Scientist: How does a binder cover a largely helical surface where aromatic and aliphatic side chains lie among charged ones? The target is a sunflower (Helianthus annuus) sequence from the pyruvate/phosphoenolpyruvate kinase-like domain superfamily, and the binder is a nanobody.

The target is: MRCCTDELRVRAEELFRTATRDVKHYVEFWKQVPPTEPYRVILGDVRDKLYKTRERARHLLAHDISDVPEETN

The starting nanobody is: QVKLEESGGGSVQAGGSLRLSCAASGHLGSIIIMGWFRQVPGKEREGVARIITSLGVTWYADSVRDRFTISQDNAKNTVYLQMNSLKLEDTAIYYCTLVSINLGGVPSFSLVWGQGTQVTVSS

Predicted complex (target, then binder):
């Protein structure tokens, strides 16, 4: 059994969708950010966090999340 | 659901000045970057000026440095672009942009575009 409970599945789907949307927004903005912009570090940090969120959500949707430890970030 | 209200713009002769305004409303993240991009039809958008509103840190494209000034009103979530010594090549549609970032909890990145304001500089 690889499917999560209905409640956990809905939550994981929402996280995946929103992180995917936010990555699109990030990419659109990043194309126009020259390397000298003073906030590039912040942009890199949020990018990494968004990718991590999306990957975790995708993993939960692909696996039986009833076996996933509760200590997720 | 952040909304941007743009104002200003219009037509002016070369050497003249215009001031654009952009007011943000809605739920904003802890880090806000506001500013303008511009686009000449048929060409790619280019960044013009940006400000991190919480820090007051600014950035300007080389083509507008020393002629344009971005500023903010601390009592309102409003930024202004003062455009002085306008040139024919400044003619474009100017789009206010807002980036809202959260780094804690569930991270988020939102990019919102205004509807655009025509700026026309004539000789």
């Amino acid at each position: 059994m690889r499917c999560c409970t209905d409640e956990l599945r809905v939550r994981a789907e929402e996280l995946f969708r929103t992180a995917t949307r936010d990555v699109k927004h990030y990419v659109e903005f990043w194309k126009q950010v020259p390397p000298t912009e003073p906030y590039r570090v912040i942009l890199g940090d949020v990018r990494d966090k968004l990718y991590k969120t999306r990957e975790r959500a995708r993993h939960l949707l692909a696996h039986d999340i009833s076996d996933v430890p509760e200590e997720t970030n | 659901q952040v909304k941007l209200e743009e104002s200003g713009g219009g037509s002016v002769q070369a050497g003249g000045s215009l001031r654009l305004s952009c007011a943000a409303s809605g739920h904003l993240g802890s880090i806000i970057i506001m500013g303008w991009f511009r686009q000449v039809p048929g060409k790619e958008r280019e960044g013009v000026a940006r400000i991190i509103t919480s820090l007051g840190v600014t950035w300007y494209a080389d083509s507008v440095r020393d002629r344009f000034t971005i500023s903010q009103d601390n009592a309102k979530n409003t930024v202004y672009l003062q455009m002085n010594s306008l040139k024919l090549e400044d003619t474009a549609i100017y789009y206010c942009t807002l980036v809202s970032i959260n780094l804690g909890g569930v991270p988020s990145f939102s990019l919102v575009w205004g509807q655009g304001t025509q700026v026309t500089v004539s000789s």

Colleague: All structures and binding outcomes here are computed predictions, not assay measurements. Numbering runs sequentially along each chain, without an antibody scheme.

Scientist: The binder's Asn102, in CDR3, only grazes target Val46. What happens to binding with N102M?

Colleague: It is predicted to get much weaker. No reliable pose emerges, and such a slight original contact doesn't explain why.

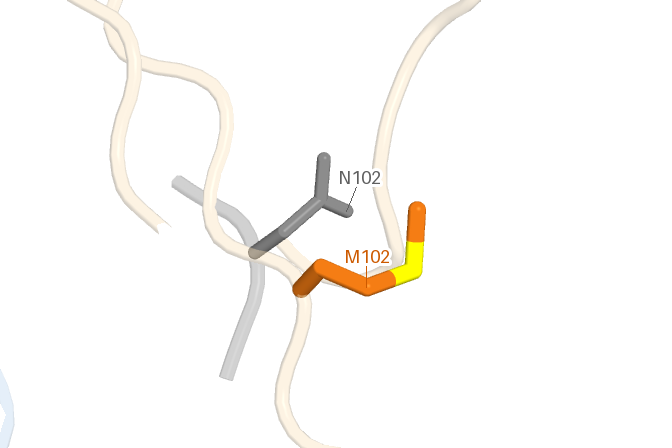
N102M, with the old side chain gray and the new orange; target residues, blue in other close-ups, are too distant to appear. Throughout, dashed lines are the polar contacts of just the one model drawn; only those that persist from model to model count as bonds in the text.

Scientist: Ile52 in CDR2 rests against target Tyr39. How does I52D compare with the running best in affinity?

Colleague: Its predicted affinity falls far short, with no convincing placement on the target. A carboxylate probably makes a poor substitute for hydrocarbon against that ring.

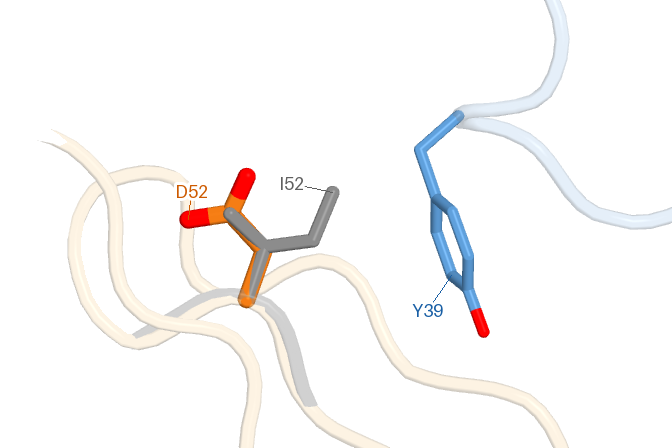
I52D, laid onto the earlier pose, beside target Tyr39.

Scientist: Leu111 in CDR3 touches target His25, Glu28 and Phe29. Is binding impaired by L111N?

Colleague: Yes, severely, in the prediction. The mutant has no dependable pose, perhaps because a polar amide cannot replace leucine's nonpolar packing.

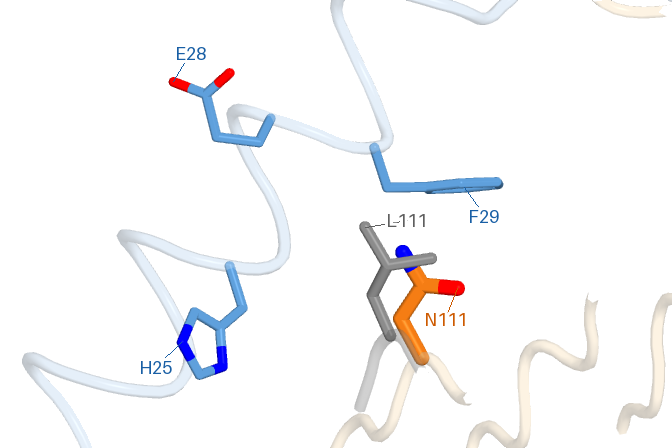
L111N with target His25, Glu28 and Phe29.

Scientist: Phe109 in CDR3 nestles among target His25, Tyr26, Phe29, Leu43 and Val46, its backbone hydrogen-bonded to Asp22. Should I expect F109L to boost binding?

Colleague: No, expect a steep decline. The pose becomes uncertain. Leucine is still hydrophobic, but may be too small for the space the ring fills.

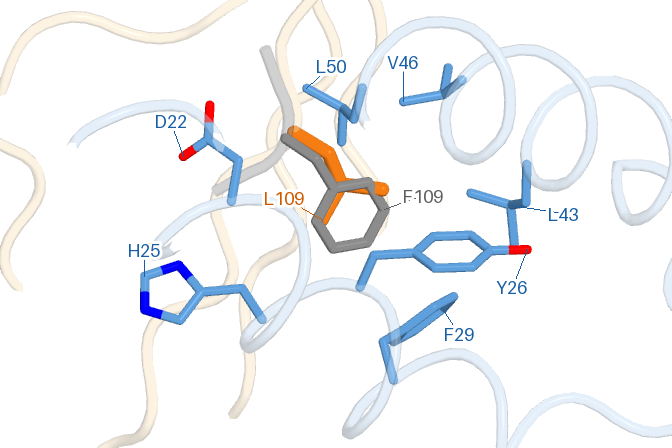
F109L among target His25, Tyr26, Phe29, Leu43 and Val46.

Scientist: What happens if we go with L111F, enlarging the leucine that meets target His25, Glu28 and Phe29?

Colleague: Predicted binding gets far weaker, and no clear pose remains. Hydrophobicity alone seems insufficient here; shape probably matters too.

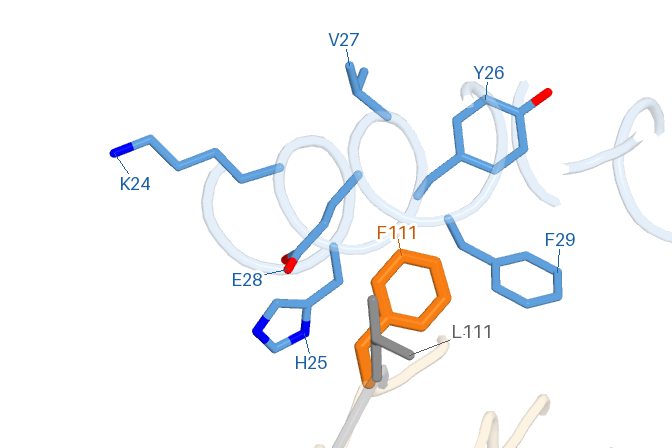
L111F, overlaid on the earlier pose, near target His25, Glu28 and Phe29.

Scientist: F109M replaces the ring beside target Tyr26 and Phe29 with a flexible thioether. How does it compare with the running best?

Colleague: It falls far below in modelled affinity, without a trustworthy pose. A flexible chain presumably cannot reproduce the ring's broad, flat face.

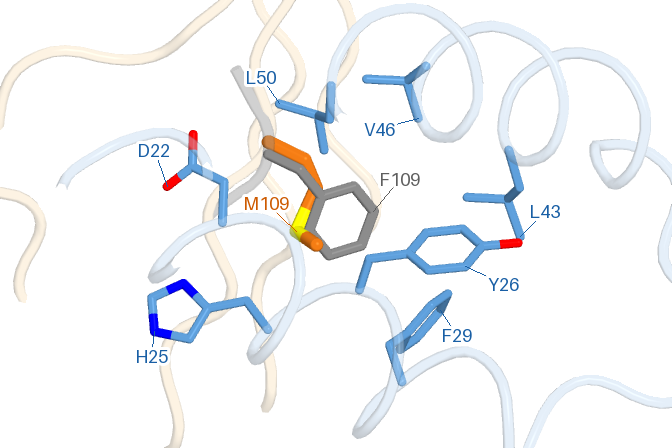
F109M, placed on the earlier pose, with target His25, Tyr26, Phe29 and Val46.

Scientist: Is binding impaired by F109N, which puts an amide where the ring meets those same aromatics?

Colleague: Yes, the predicted loss is large, and the binder's placement is unresolved. Asparagine likely leaves a gap while burying polar atoms.

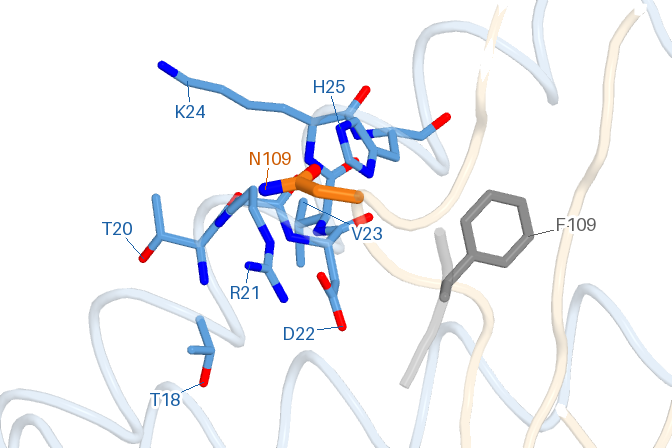
F109N, superimposed on the earlier pose, near target Arg21, Asp22 and His25.

Scientist: Ile33 in CDR1 leans on target Tyr39. Should I expect a boost from I33T?

Colleague: No, expect a sharp drop, with no reliable pose. Threonine keeps the branching but is smaller and more polar, so it may cover the tyrosine poorly.

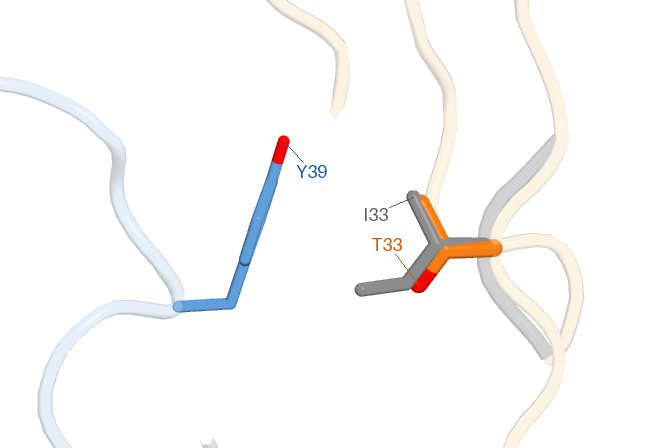
I33T, laid onto the earlier pose, beside target Tyr39.

Scientist: Leu103 in CDR3 lies against target Asp45, Val46 and Lys49. What happens with L103D?

Colleague: Nothing much; predicted binding is roughly unchanged. Asp103 sits near the like-charged Asp45 but makes a backbone hydrogen bond to Lys49, and binder Phe109 gains one to target His25. Gains and losses may cancel. The starting design remains the running best.

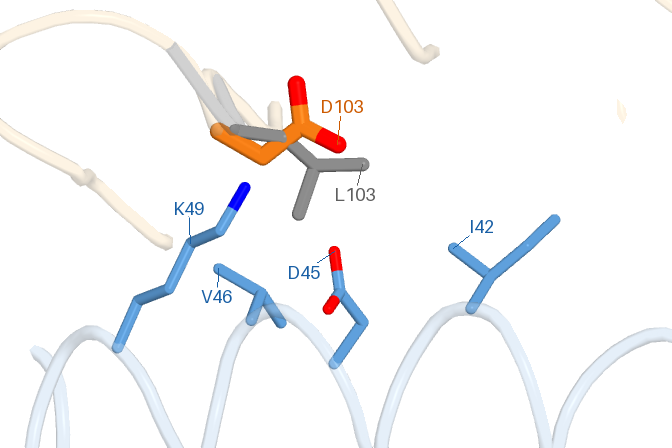
L103D with target Ile42, Asp45, Val46 and Lys49.

Scientist: Ser108 in CDR3 just brushes target Asp22, Val46 and Leu50. How does the S108R mutant compare in affinity?

Colleague: It is predicted to outperform the running best, so the swap carries forward. Arg108 lies against target Thr18 and Asp22, forming a salt bridge with the latter. That pairing probably outweighs repulsion from nearby target Arg21.

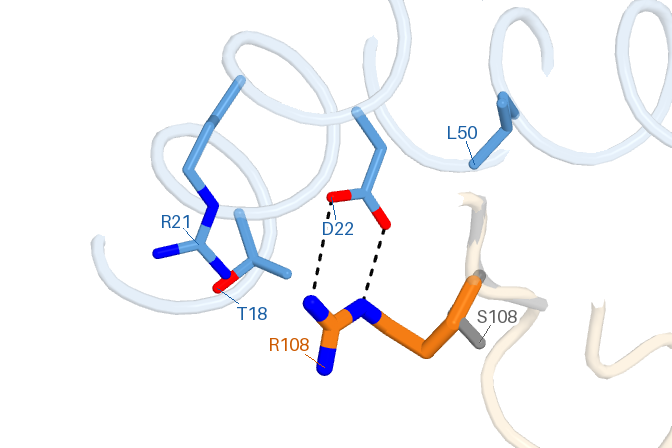
S108R with target Thr18, Arg21, Asp22 and Leu50.

Scientist: Next door in CDR3, Pro107 contacts target Lys49. Is binding impaired by adding P107M?

Colleague: Yes, heavily, by the prediction. Met107 touches target Val46 and Lys49, but binder Leu103 loses both, although Leu111 gains a backbone hydrogen bond to target His25. Proline may hold the loop in a useful shape.

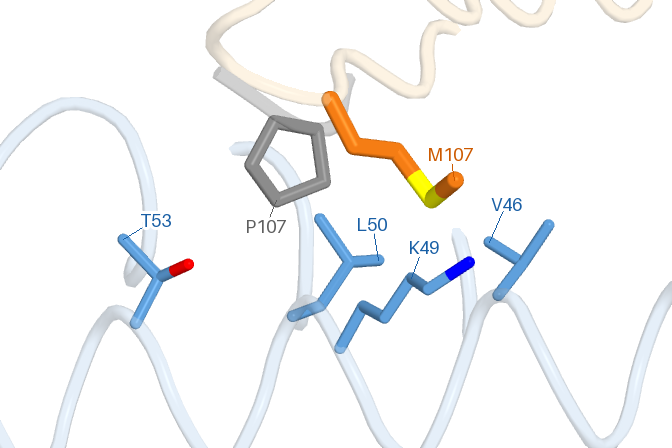
P107M with target Val46, Lys49, Leu50 and Thr53.

Scientist: Leu55 in CDR2 hardly reaches target Ile42. Should I expect L55R to boost binding?

Colleague: Yes, a boost is predicted, and L55R joins S108R in the running best. Arg55 has no persistent target partner, so the contacts leave the gain unexplained.

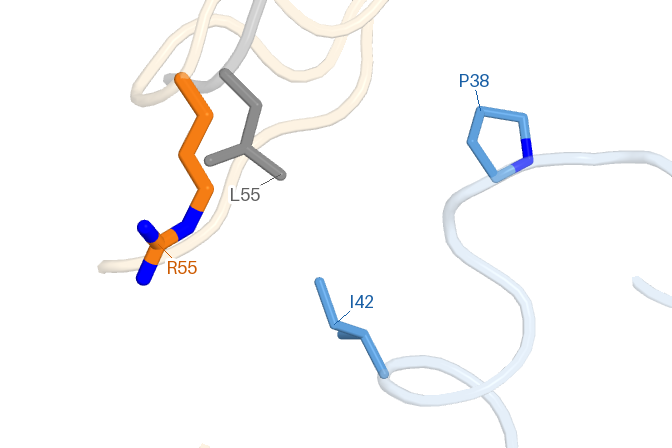
L55R with target Pro38 and Ile42.

Scientist: In this running best, Leu111 touches target His25, Glu28 and Phe29, with a backbone hydrogen bond to His25. What happens with L111H?

Colleague: Computed binding gets much weaker. His111 keeps only Phe29. Target Glu28 loses its salt bridge with binder Arg45 and its hydrogen bond with Trp113, while binder Arg50 leaves Phe29. Binder Trp59 gains a hydrogen bond to target Thr36, and Pro107 reaches target Thr53, but these apparently cannot offset the disturbed fit.

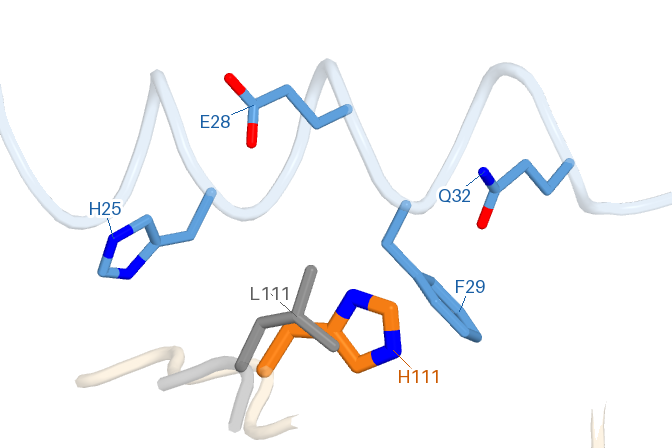
L111H with target His25, Glu28, Phe29 and Gln32.

Scientist: L111Y puts a phenol where that leucine meets His25, Glu28 and Phe29. How does it compare with the running best?

Colleague: It falls short in predicted affinity. Tyr111 keeps those neighbours and hydrogen-bonds to target Gln32, while binder Trp59 bonds to target Thr36. However, the backbone bond to His25 goes, and binder Phe37, Leu103 and Trp113 lose interactions with target Phe29, Asp45 and Glu28, respectively. The ring may unsettle its surroundings.

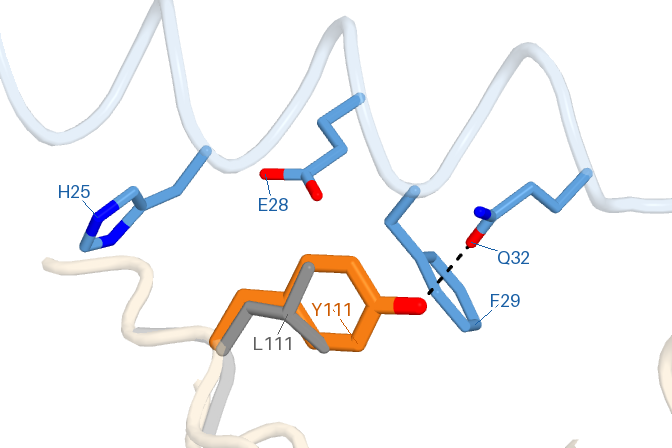
L111Y with target His25, Glu28, Phe29 and Gln32.

Scientist: Binder Phe109 now touches target His25, Tyr26, Phe29 and Val46, keeping its backbone bond to Asp22. Is binding impaired by F109K?

Colleague: Yes, greatly, in the prediction, and no credible pose appears. Burying a charge in the ring's place is probably costly.

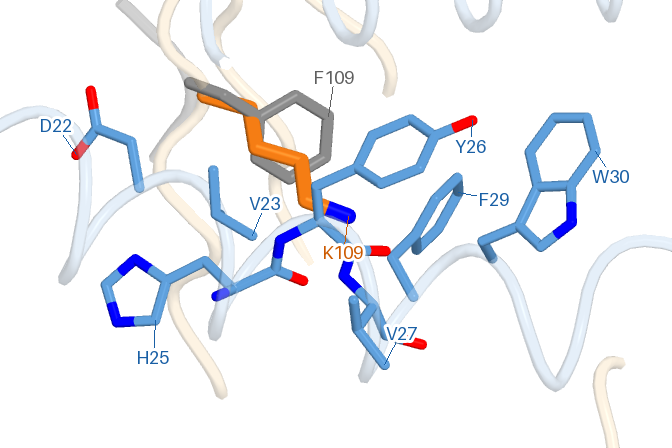
F109K, overlaid on the earlier pose, near target Asp22, His25, Tyr26 and Phe29.

Scientist: Should I expect a boost from L111P, at the leucine that touches target His25, Glu28 and Phe29?

Colleague: No, expect a large decline. Pro111 still meets His25 and Phe29, but loses Glu28 and the backbone hydrogen bond. Salt bridges from binder Arg45 to target Glu28 and binder Arg50 to target Glu37 vanish, and Trp59 trades target Glu37 for Val33. Proline's short reach and constrained backbone plausibly shift the interface.

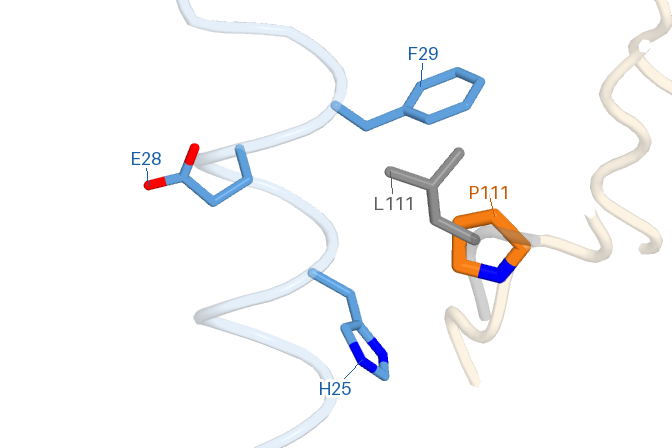
L111P with target His25, Glu28 and Phe29.

Scientist: F109I sets a branched hydrocarbon where the ring contacts target Tyr26, Phe29 and Val46. How does it compare?

Colleague: Its computed affinity is far below the running best, and its pose is uncertain. Like leucine, isoleucine probably lacks the necessary size and flatness.

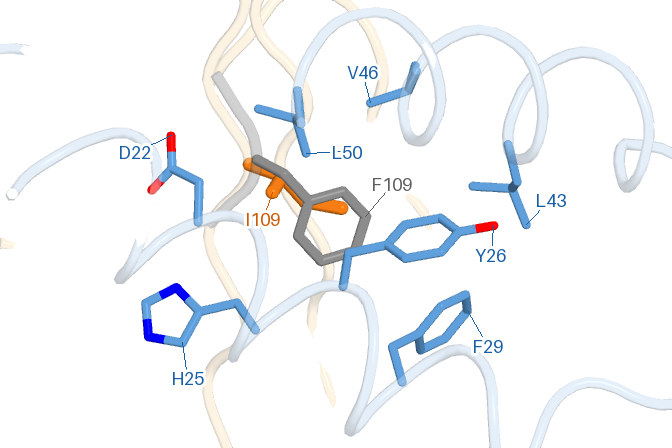
F109I among target His25, Tyr26, Phe29 and Val46.

Scientist: What happens with F109R, replacing the ring in that same aromatic cluster with arginine?

Colleague: Predicted binding gets far weaker, with no dependable pose. Guanidinium is flat, but its charge likely suits this largely nonpolar patch badly.

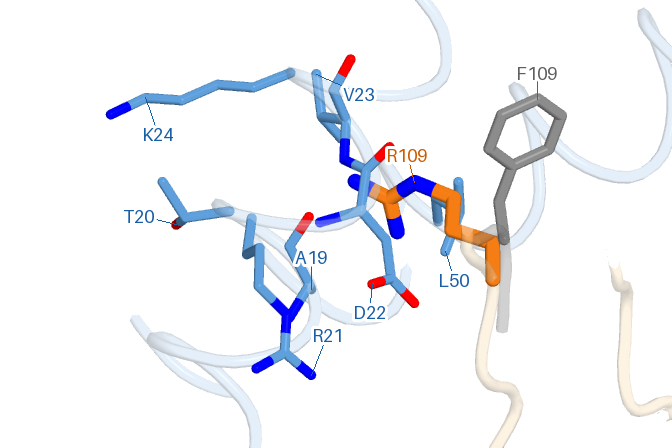
F109R, placed on the earlier pose, near target Arg21, Asp22 and Leu50.

Scientist: Which design comes out best overall?

Colleague: L55R/S108R, which is predicted to bind far better than the start, with moderate confidence in its interface.

Its sequence is: QVKLEESGGGSVQAGGSLRLSCAASGHLGSIIIMGWFRQVPGKEREGVARIITSRGVTWYADSVRDRFTISQDNAKNTVYLQMNSLKLEDTAIYYCTLVSINLGGVPRFSLVWGQGTQVTVSS

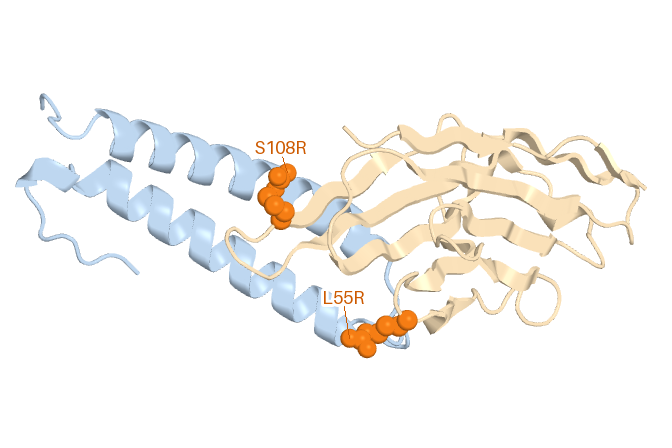
The final complex, with the target pale blue, the binder pale orange and the L55R/S108R side chains as orange spheres.

Scientist: So what does this target want from a binder?

Colleague: The predictions favor phenylalanine at binder position 109, against target His25, Tyr26, Phe29 and Val46, and leucine at 111, beside target His25, Glu28 and Phe29. Every replacement tried at either loses ground, even hydrophobic ones, though no other aromatic is tested at 109. They also favor keeping binder Ile33 and Ile52 on target Tyr39, Asn102 and Pro107 in CDR3, and probably the framework's Arg45 and Trp113 bonds to target Glu28.

The predicted gains come at lightly engaged positions: arginine at 108, pairing with target Asp22, and arginine at 55, for unclear reasons. Position 103 tolerates aspartate. Avoid polar swaps against Tyr39, reshaping the hydrophobic core of the interface, or assuming that a residue with little contact is free to change.